Researcher: The target is the bacterial AmmeMemoRadiSam system protein A, or possibly one domain of it: MKTFSVSEATGRQLIALARETVTALVKGLPPPEPGSDNPELELAAGAFVTLKRKGRLRGCIGNFEATVPIGRMVRDMAEAAAFEDPRFPQVSEPELAGLHFEISILSPRFPITPDEVVVGTHGLYITRGVRRGVLLPQVPLEWGWDRLTYLDELCLKAGLPEGSWQLADTKLEAFTAQVIEE

The starting binder is a nanobody: QVQLVESGGGLVQAGGSLRLSCTASGRTLFIDAIAWFRQAPGKERDRVSAITIKEGRTWYHDSVKGRFTISRDNAKNTVYLQMNSLKPEDTAVYYCAAYEMIGGGLRLRPAYWGQGTQVTVSS

Structure prediction before any mutation:
Amino acid sequence: MKTFSVSEATGRQLIALARETVTALVKGLPPPEPGSDNPELELAAGAFVTLKRKGRLRGCIGNFEATVPIGRMVRDMAEAAAFEDPRFPQVSEPELAGLHFEISILSPRFPITPDEVVVGTHGLYITRGVRRGVLLPQVPLEWGWDRLTYLDELCLKAGLPEGSWQLADTKLEAFTAQVIEE
Amino acid sequence: QVQLVESGGGLVQAGGSLRLSCTASGRTLFIDAIAWFRQAPGKERDRVSAITIKEGRTWYHDSVKGRFTISRDNAKNTVYLQMNSLKPEDTAVYYCAAYEMIGGGLRLRPAYWGQGTQVTVSS
Repeated sequence: MKTFSVSEATGRQLIALARETVTALVKGLPPPEPGSDNPELELAAGAFVTLKRKGRLRGCIGNFEATVPIGRMVRDMAEAAAFEDPRFPQVSEPELAGLHFEISILSPRFPITPDEVVVGTHGLYITRGVRRGVLLPQVPLEWGWDRLTYLDELCLKAGLPEGSWQLADTKLEAFTAQVIEE
Repeated sequence: QVQLVESGGGLVQAGGSLRLSCTASGRTLFIDAIAWFRQAPGKERDRVSAITIKEGRTWYHDSVKGRFTISRDNAKNTVYLQMNSLKPEDTAVYYCAAYEMIGGGLRLRPAYWGQGTQVTVSS
């Protein structure tokens, strides 16, 4: 099983970047640029940024597609989580001191067989023709799904019949998530 | 897959009211919020209002606060936008859109969109 991770130092840098981004934008200032001297920040990866306040979800936005460097991804997702999450009001200046930041960094996808899937470890991506579905690693834990249920629910999310993960023309990929907490 | 169908658009005089409906069908297990967007001619699509499916929490763009009310009927998989005190500036195609939950978080952009319903507010 292959994992993808940034160093602890880069993790701290990403948390600081997320916090500085939200802080600057709340005050009407331009967000910071990611550091240019850290090569880990230049690796492309998907990410989710989670804001919590008083132990509760306050915003969580992410992008699965690894289309930009992780530093830029985290900055952009921090802005989105604070100001674009439709479930919550925009973050205000009095809230800043009480915010807790969490970042999930998504590994590149890799091929996996159904027997290799580990609930709680693997996020899954399924493709058949034009149909696609994705679930993050924590989802089966949150719902109490075993491996076979997880695979069937992934198919259903993609608009495919249950059991489609068994078909030869179905592509199943996995990824992992590194969780960085403040 | 989720399908969204809007209805309720039309022509109305300034000061009038319309109620839009958005009915969701298909696999809605992972839809956590539904929003209304609007696109006026020559402008970008802007989010007007949103509602969370489970908790009923609402959000409104400042330009519509106090005039528009979003609500839900989960038994019918339907979200409504009651538009009161309509102004010519509210003229737009209104789109229903659904945010997909992935592991407790939402994707940045709505995953599913309806085809839109025209609202025209005459002077």

Where does it sit?

Modeller: The structures and outcomes here are all computed, with none measured. Numbering runs sequentially along each chain, without an antibody scheme. The binder's CDR3 reaches the target's strand residues F48 and C60 to G62. Residues from all three CDRs and the framework gather around the target's loop at P86 and R87, while CDR1 also meets target W143, E153 and K157.

Researcher: What does R to K at position 57, in CDR2, do?

Modeller: Predicted affinity is essentially unchanged, so the baseline, our best design so far, stays. The arginine packs against target R87 and hydrogen bonds to its backbone, whereas lysine only grazes P86 to F88. Those arginine contacts appear to count for little.

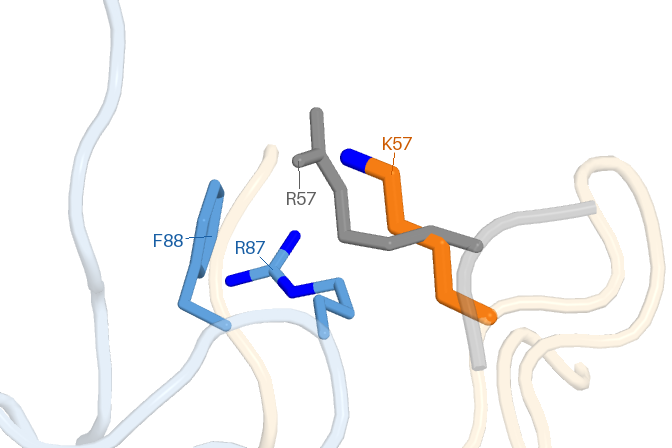
R to K at position 57 near target R87 and F88, with the old side chain gray, the new one orange and target residues blue. Throughout, dashed lines are the polar contacts of just the one model drawn; some don't hold up in repeat predictions, and the text doesn't count them.

Researcher: And A to V at position 33, in CDR1?

Modeller: The modelled interaction gets much stronger, and this becomes the baseline. Alanine hardly reaches target P86, but valine rests against both P86 and R87, probably filling a gap with its two extra methyl groups. Binder L106 also gains contact with target I61, while binder D32 loses its salt bridge to R87.

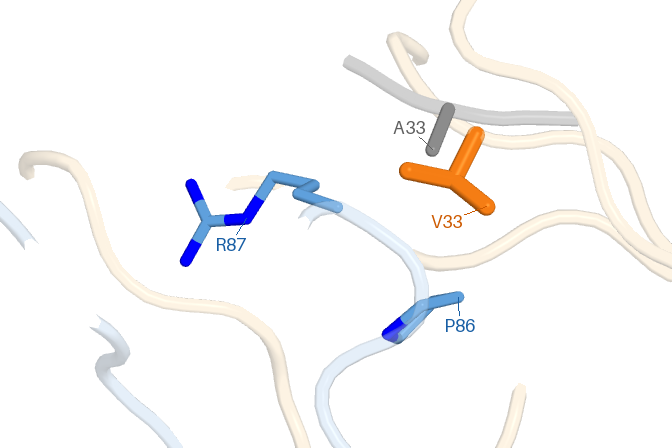
A to V at position 33, with target P86 and R87.

Researcher: How about G to F at position 104, in CDR3?

Modeller: It ranks about level, so glycine stays. Either residue hydrogen bonds to target R87 through its own backbone. The ring finds no steady new contact, which may be why it adds nothing.

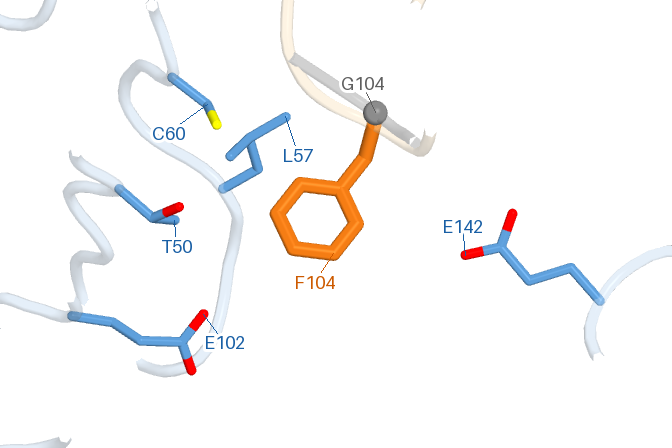
G to F at position 104, with target T50, L57, C60, E102 and E142.

Researcher: What happens with L to E at position 106, in the same loop?

Modeller: Predicted affinity is far lower, and the swap is dropped. Leucine lies against target I61, P86 and R87, and its backbone pairs with those of C60 and G62. With glutamate the binder shifts, leaving this residue just brushing target G62 and N63. Other contacts go too, including binder R47's hydrogen bond to the target's E84 backbone. A charge seems unwelcome in this snug spot, even with R87 nearby.

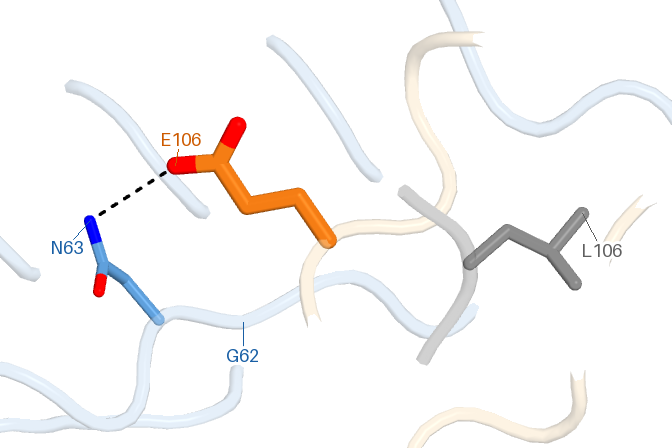
L to E at position 106, with target G62 and N63 and the old binder overlaid on the new pose.

Researcher: What about F to A at position 30, in CDR1?

Modeller: That ranks worse, so we keep phenylalanine. Its ring covers target L135, V139 and K157, while alanine barely reaches K157. Binder R27 trades its salt bridge with target E153 for contacts at L156 and G159, and binder L29 leaves target W143. The ring likely both covers a greasy patch and steadies CDR1.

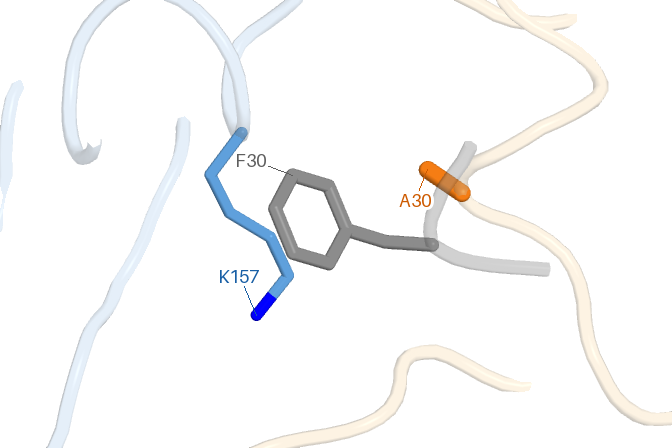
F to A at position 30, with target K157 and the old binder overlaid on the new pose.

Researcher: And L to R at position 106?

Modeller: It ranks far worse and is discarded. No reliable pose emerges, so there are no new contacts to compare with leucine's. With both charges faring badly, I infer that the space among target I61, P86 and R87 prefers a nonpolar side chain.

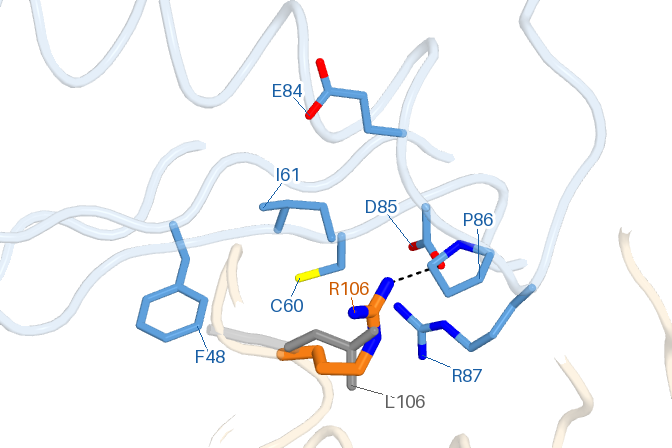
L to R at position 106, with target F48, C60, I61 and E84 to R87.

Researcher: How does I to Y at position 102, in CDR3, fare?

Modeller: Predicted affinity is much higher, giving a new baseline. Isoleucine touches target F48 and L136; tyrosine keeps both and adds F64 and V134. A broad ring plausibly fills this aromatic, hydrophobic pocket better. Nearby, binder M101 gains a backbone hydrogen bond to target K157 as binder E100 loses its salt bridge there. Binder L108 gives up its backbone pairing with target G62 and settles against E84.

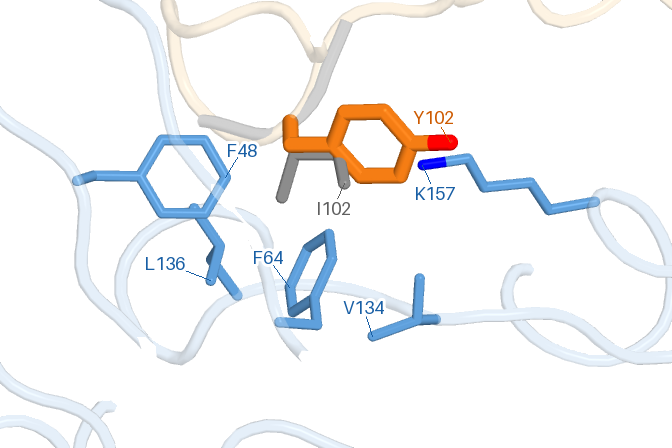
I to Y at position 102, with target F48, F64, V134, L136 and K157.

Researcher: Then L to N at position 108, further along CDR3?

Modeller: The modelled interaction gets much weaker, so leucine stays. In place of leucine's contact with target E84, asparagine meets N63 and M77 and restores the backbone pairing with G62. Salt bridges also form from binder D32 to target R87 and from binder R109 to target E65. These gains leave the drop unexplained, though a short polar side chain may suit the space beside E84 poorly.

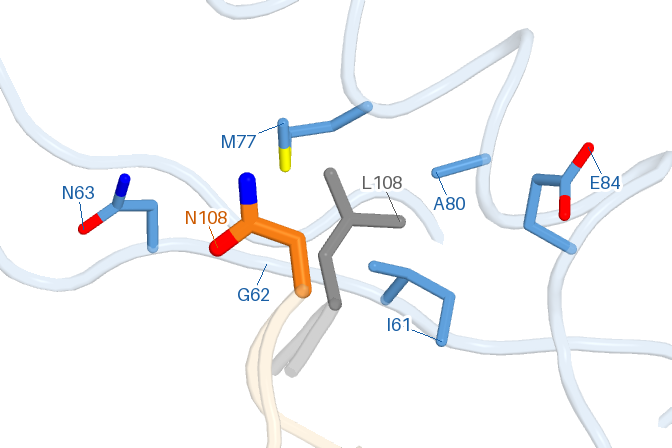
L to N at position 108, with target I61, G62, N63, M77, A80 and E84.

Researcher: What comes of L to G at position 29, in CDR1?

Modeller: The design ranks worse, and the baseline holds. Leucine leans on target W143, whereas glycine has no lasting contact. Binder F30 also loses target V139, although the D32 salt bridge to target R87 returns. Lost hydrophobic contact and a looser loop could both contribute.

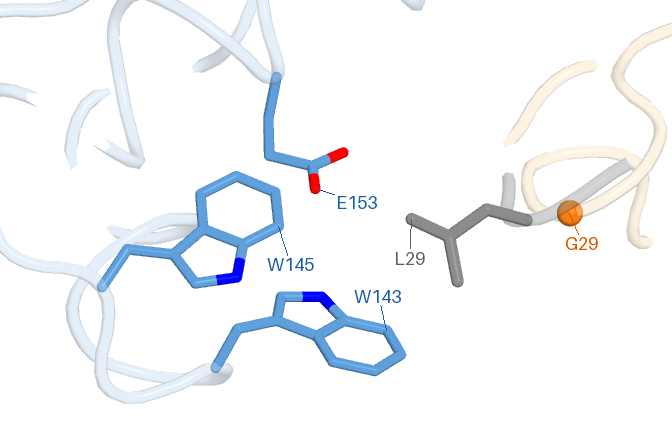
L to G at position 29, with target W143, W145 and E153.

Researcher: And Y to M at position 99, in CDR3?

Modeller: Predicted affinity is much lower, so the swap is set aside. Tyrosine sits against target P86, which methionine only skims. Binder W59 picks up contact with that proline, but binder M101 and L108 lose their contacts with target K157 and E84, respectively. Aromatic rings pack well on proline, and a flexible chain seems a poor substitute.

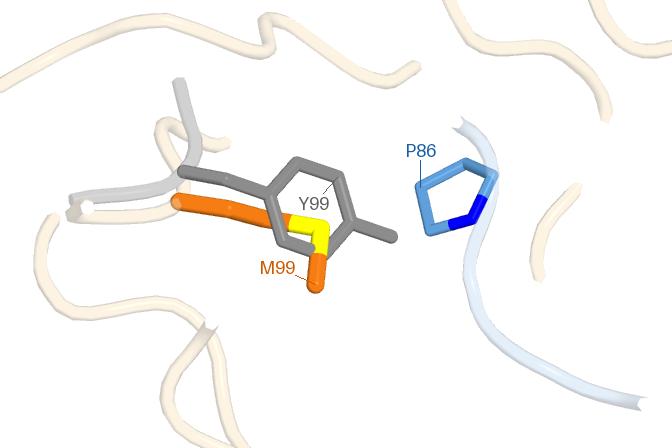
Y to M at position 99, with target P86.

Researcher: What about Y to K at that position?

Modeller: This step ranks far worse too, and tyrosine remains. The prediction yields no trustworthy pose, so I cannot say where lysine goes. Like methionine, it lacks a flat face to offer target P86, which fits a preference for the ring.

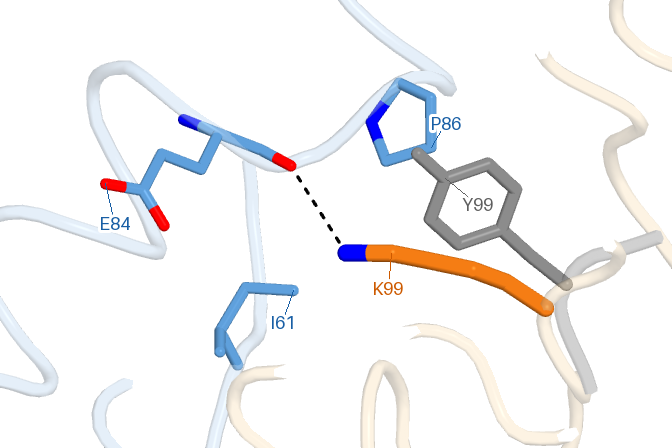
Y to K at position 99, with target I61, E84 and P86.

Researcher: How about T to A at position 52, in CDR2?

Modeller: The modelled interaction gets far weaker, so threonine is retained. It presses against target R87, while alanine makes no consistent contact. Binder D32 bridges to R87 and binder R57 gains target P89, evidently without compensating. Threonine's branched side chain may help hold R87 in place.

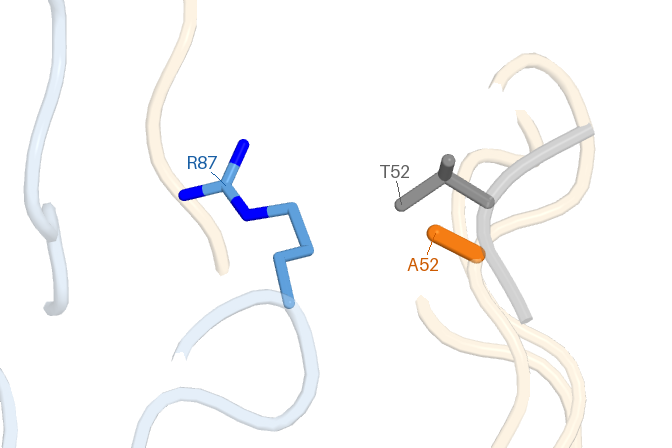
T to A at position 52, with target R87.

Researcher: What does L to R at position 108 give?

Modeller: Predicted affinity is higher, and it becomes the baseline. Leucine only packs against target E84. Arginine keeps that contact, extends to I61 and A80, and forms a salt bridge with E84. Its long stem and positive tip seem well matched to this acidic helix.

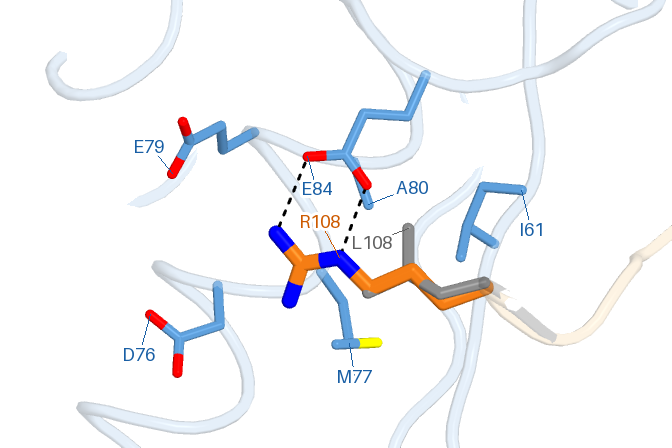
L to R at position 108, with target I61, D76, M77, E79, A80 and E84.

Researcher: And Y to G at position 102?

Modeller: That ranks far worse and is not kept. Tyrosine fills the space among target F48, F64, V134 and L136, whereas glycine scarcely touches the pocket. Binder L29 and F30 gain target W145, and binder G103 gains a backbone hydrogen bond to target Q138, but the emptied pocket apparently matters more. Glycine, isoleucine and tyrosine together suggest that fuller occupation helps.

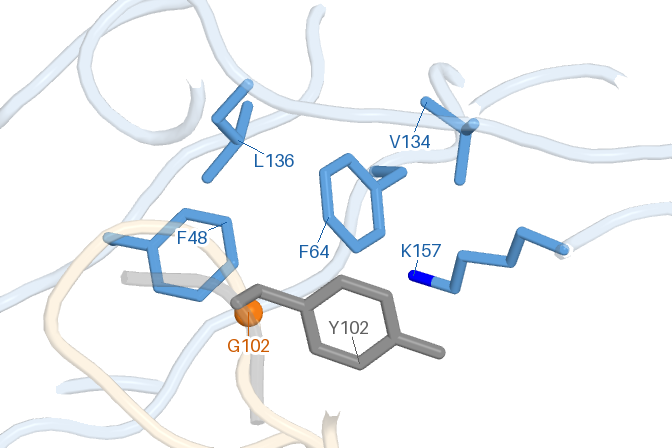
Y to G at position 102, with target F48, F64, V134, L136 and K157.

Researcher: What about R to Q at position 108?

Modeller: The modelled interaction gets weaker, so arginine stays. Glutamine still meets target I61 and A80, but offers E84 only a neutral hydrogen bond in place of the packing and salt bridge. Binder D32 again bridges to target R87. Arginine's advantage likely comes from its charge and reach.

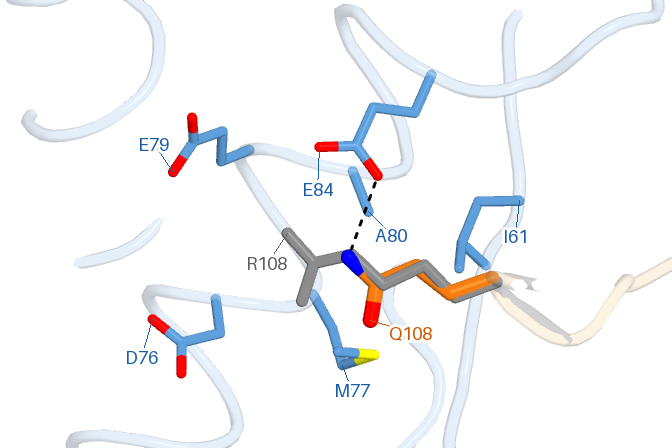
R to Q at position 108, with target I61, D76, M77, E79, A80 and E84.

Researcher: Which design comes out best overall?

Modeller: The one carrying A to V at position 33, I to Y at position 102 and L to R at position 108. It ranks far better than the start, and its interface is predicted with confidence.

Its sequence is: QVQLVESGGGLVQAGGSLRLSCTASGRTLFIDVIAWFRQAPGKERDRVSAITIKEGRTWYHDSVKGRFTISRDNAKNTVYLQMNSLKPEDTAVYYCAAYEMYGGGLRRRPAYWGQGTQVTVSS

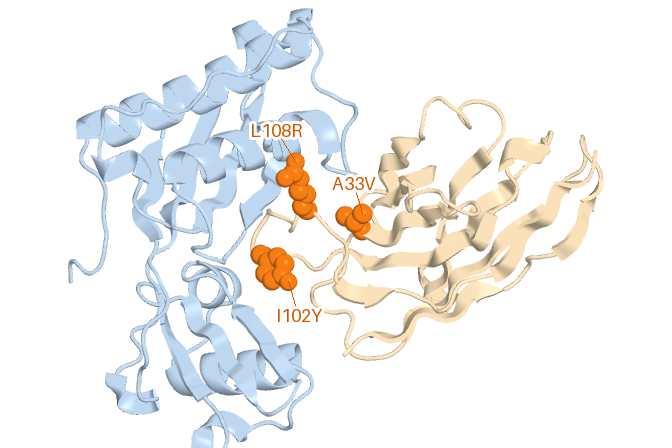
The final complex, with the target pale blue, the binder pale orange and side chains that differ from the start as orange spheres.

Researcher: So what does this target want from a binder?

Modeller: The predictions favor close packing around the target's P86 and R87, supplied by binder V33, T52, aromatic Y99 and nonpolar L106, whose backbone also pairs with target C60 and G62. They favor a large aromatic at binder position 102 for the pocket lined by target F48, F64, V134 and L136, and a long, positive side chain at 108 facing target E84. In CDR1, hydrophobic L29 and F30 are worth keeping against target W143, L135 and K157. Binder positions 57 and 104 tolerate the one swap tried at each.

They argue against either charge at binder position 106, flexible replacements for the ring at 99, neutral amides at 108, and trimming 29, 30, 52 or 102. An extra salt bridge is no guarantee either: the one from binder D32 to target R87 keeps returning in designs with lower predicted affinity.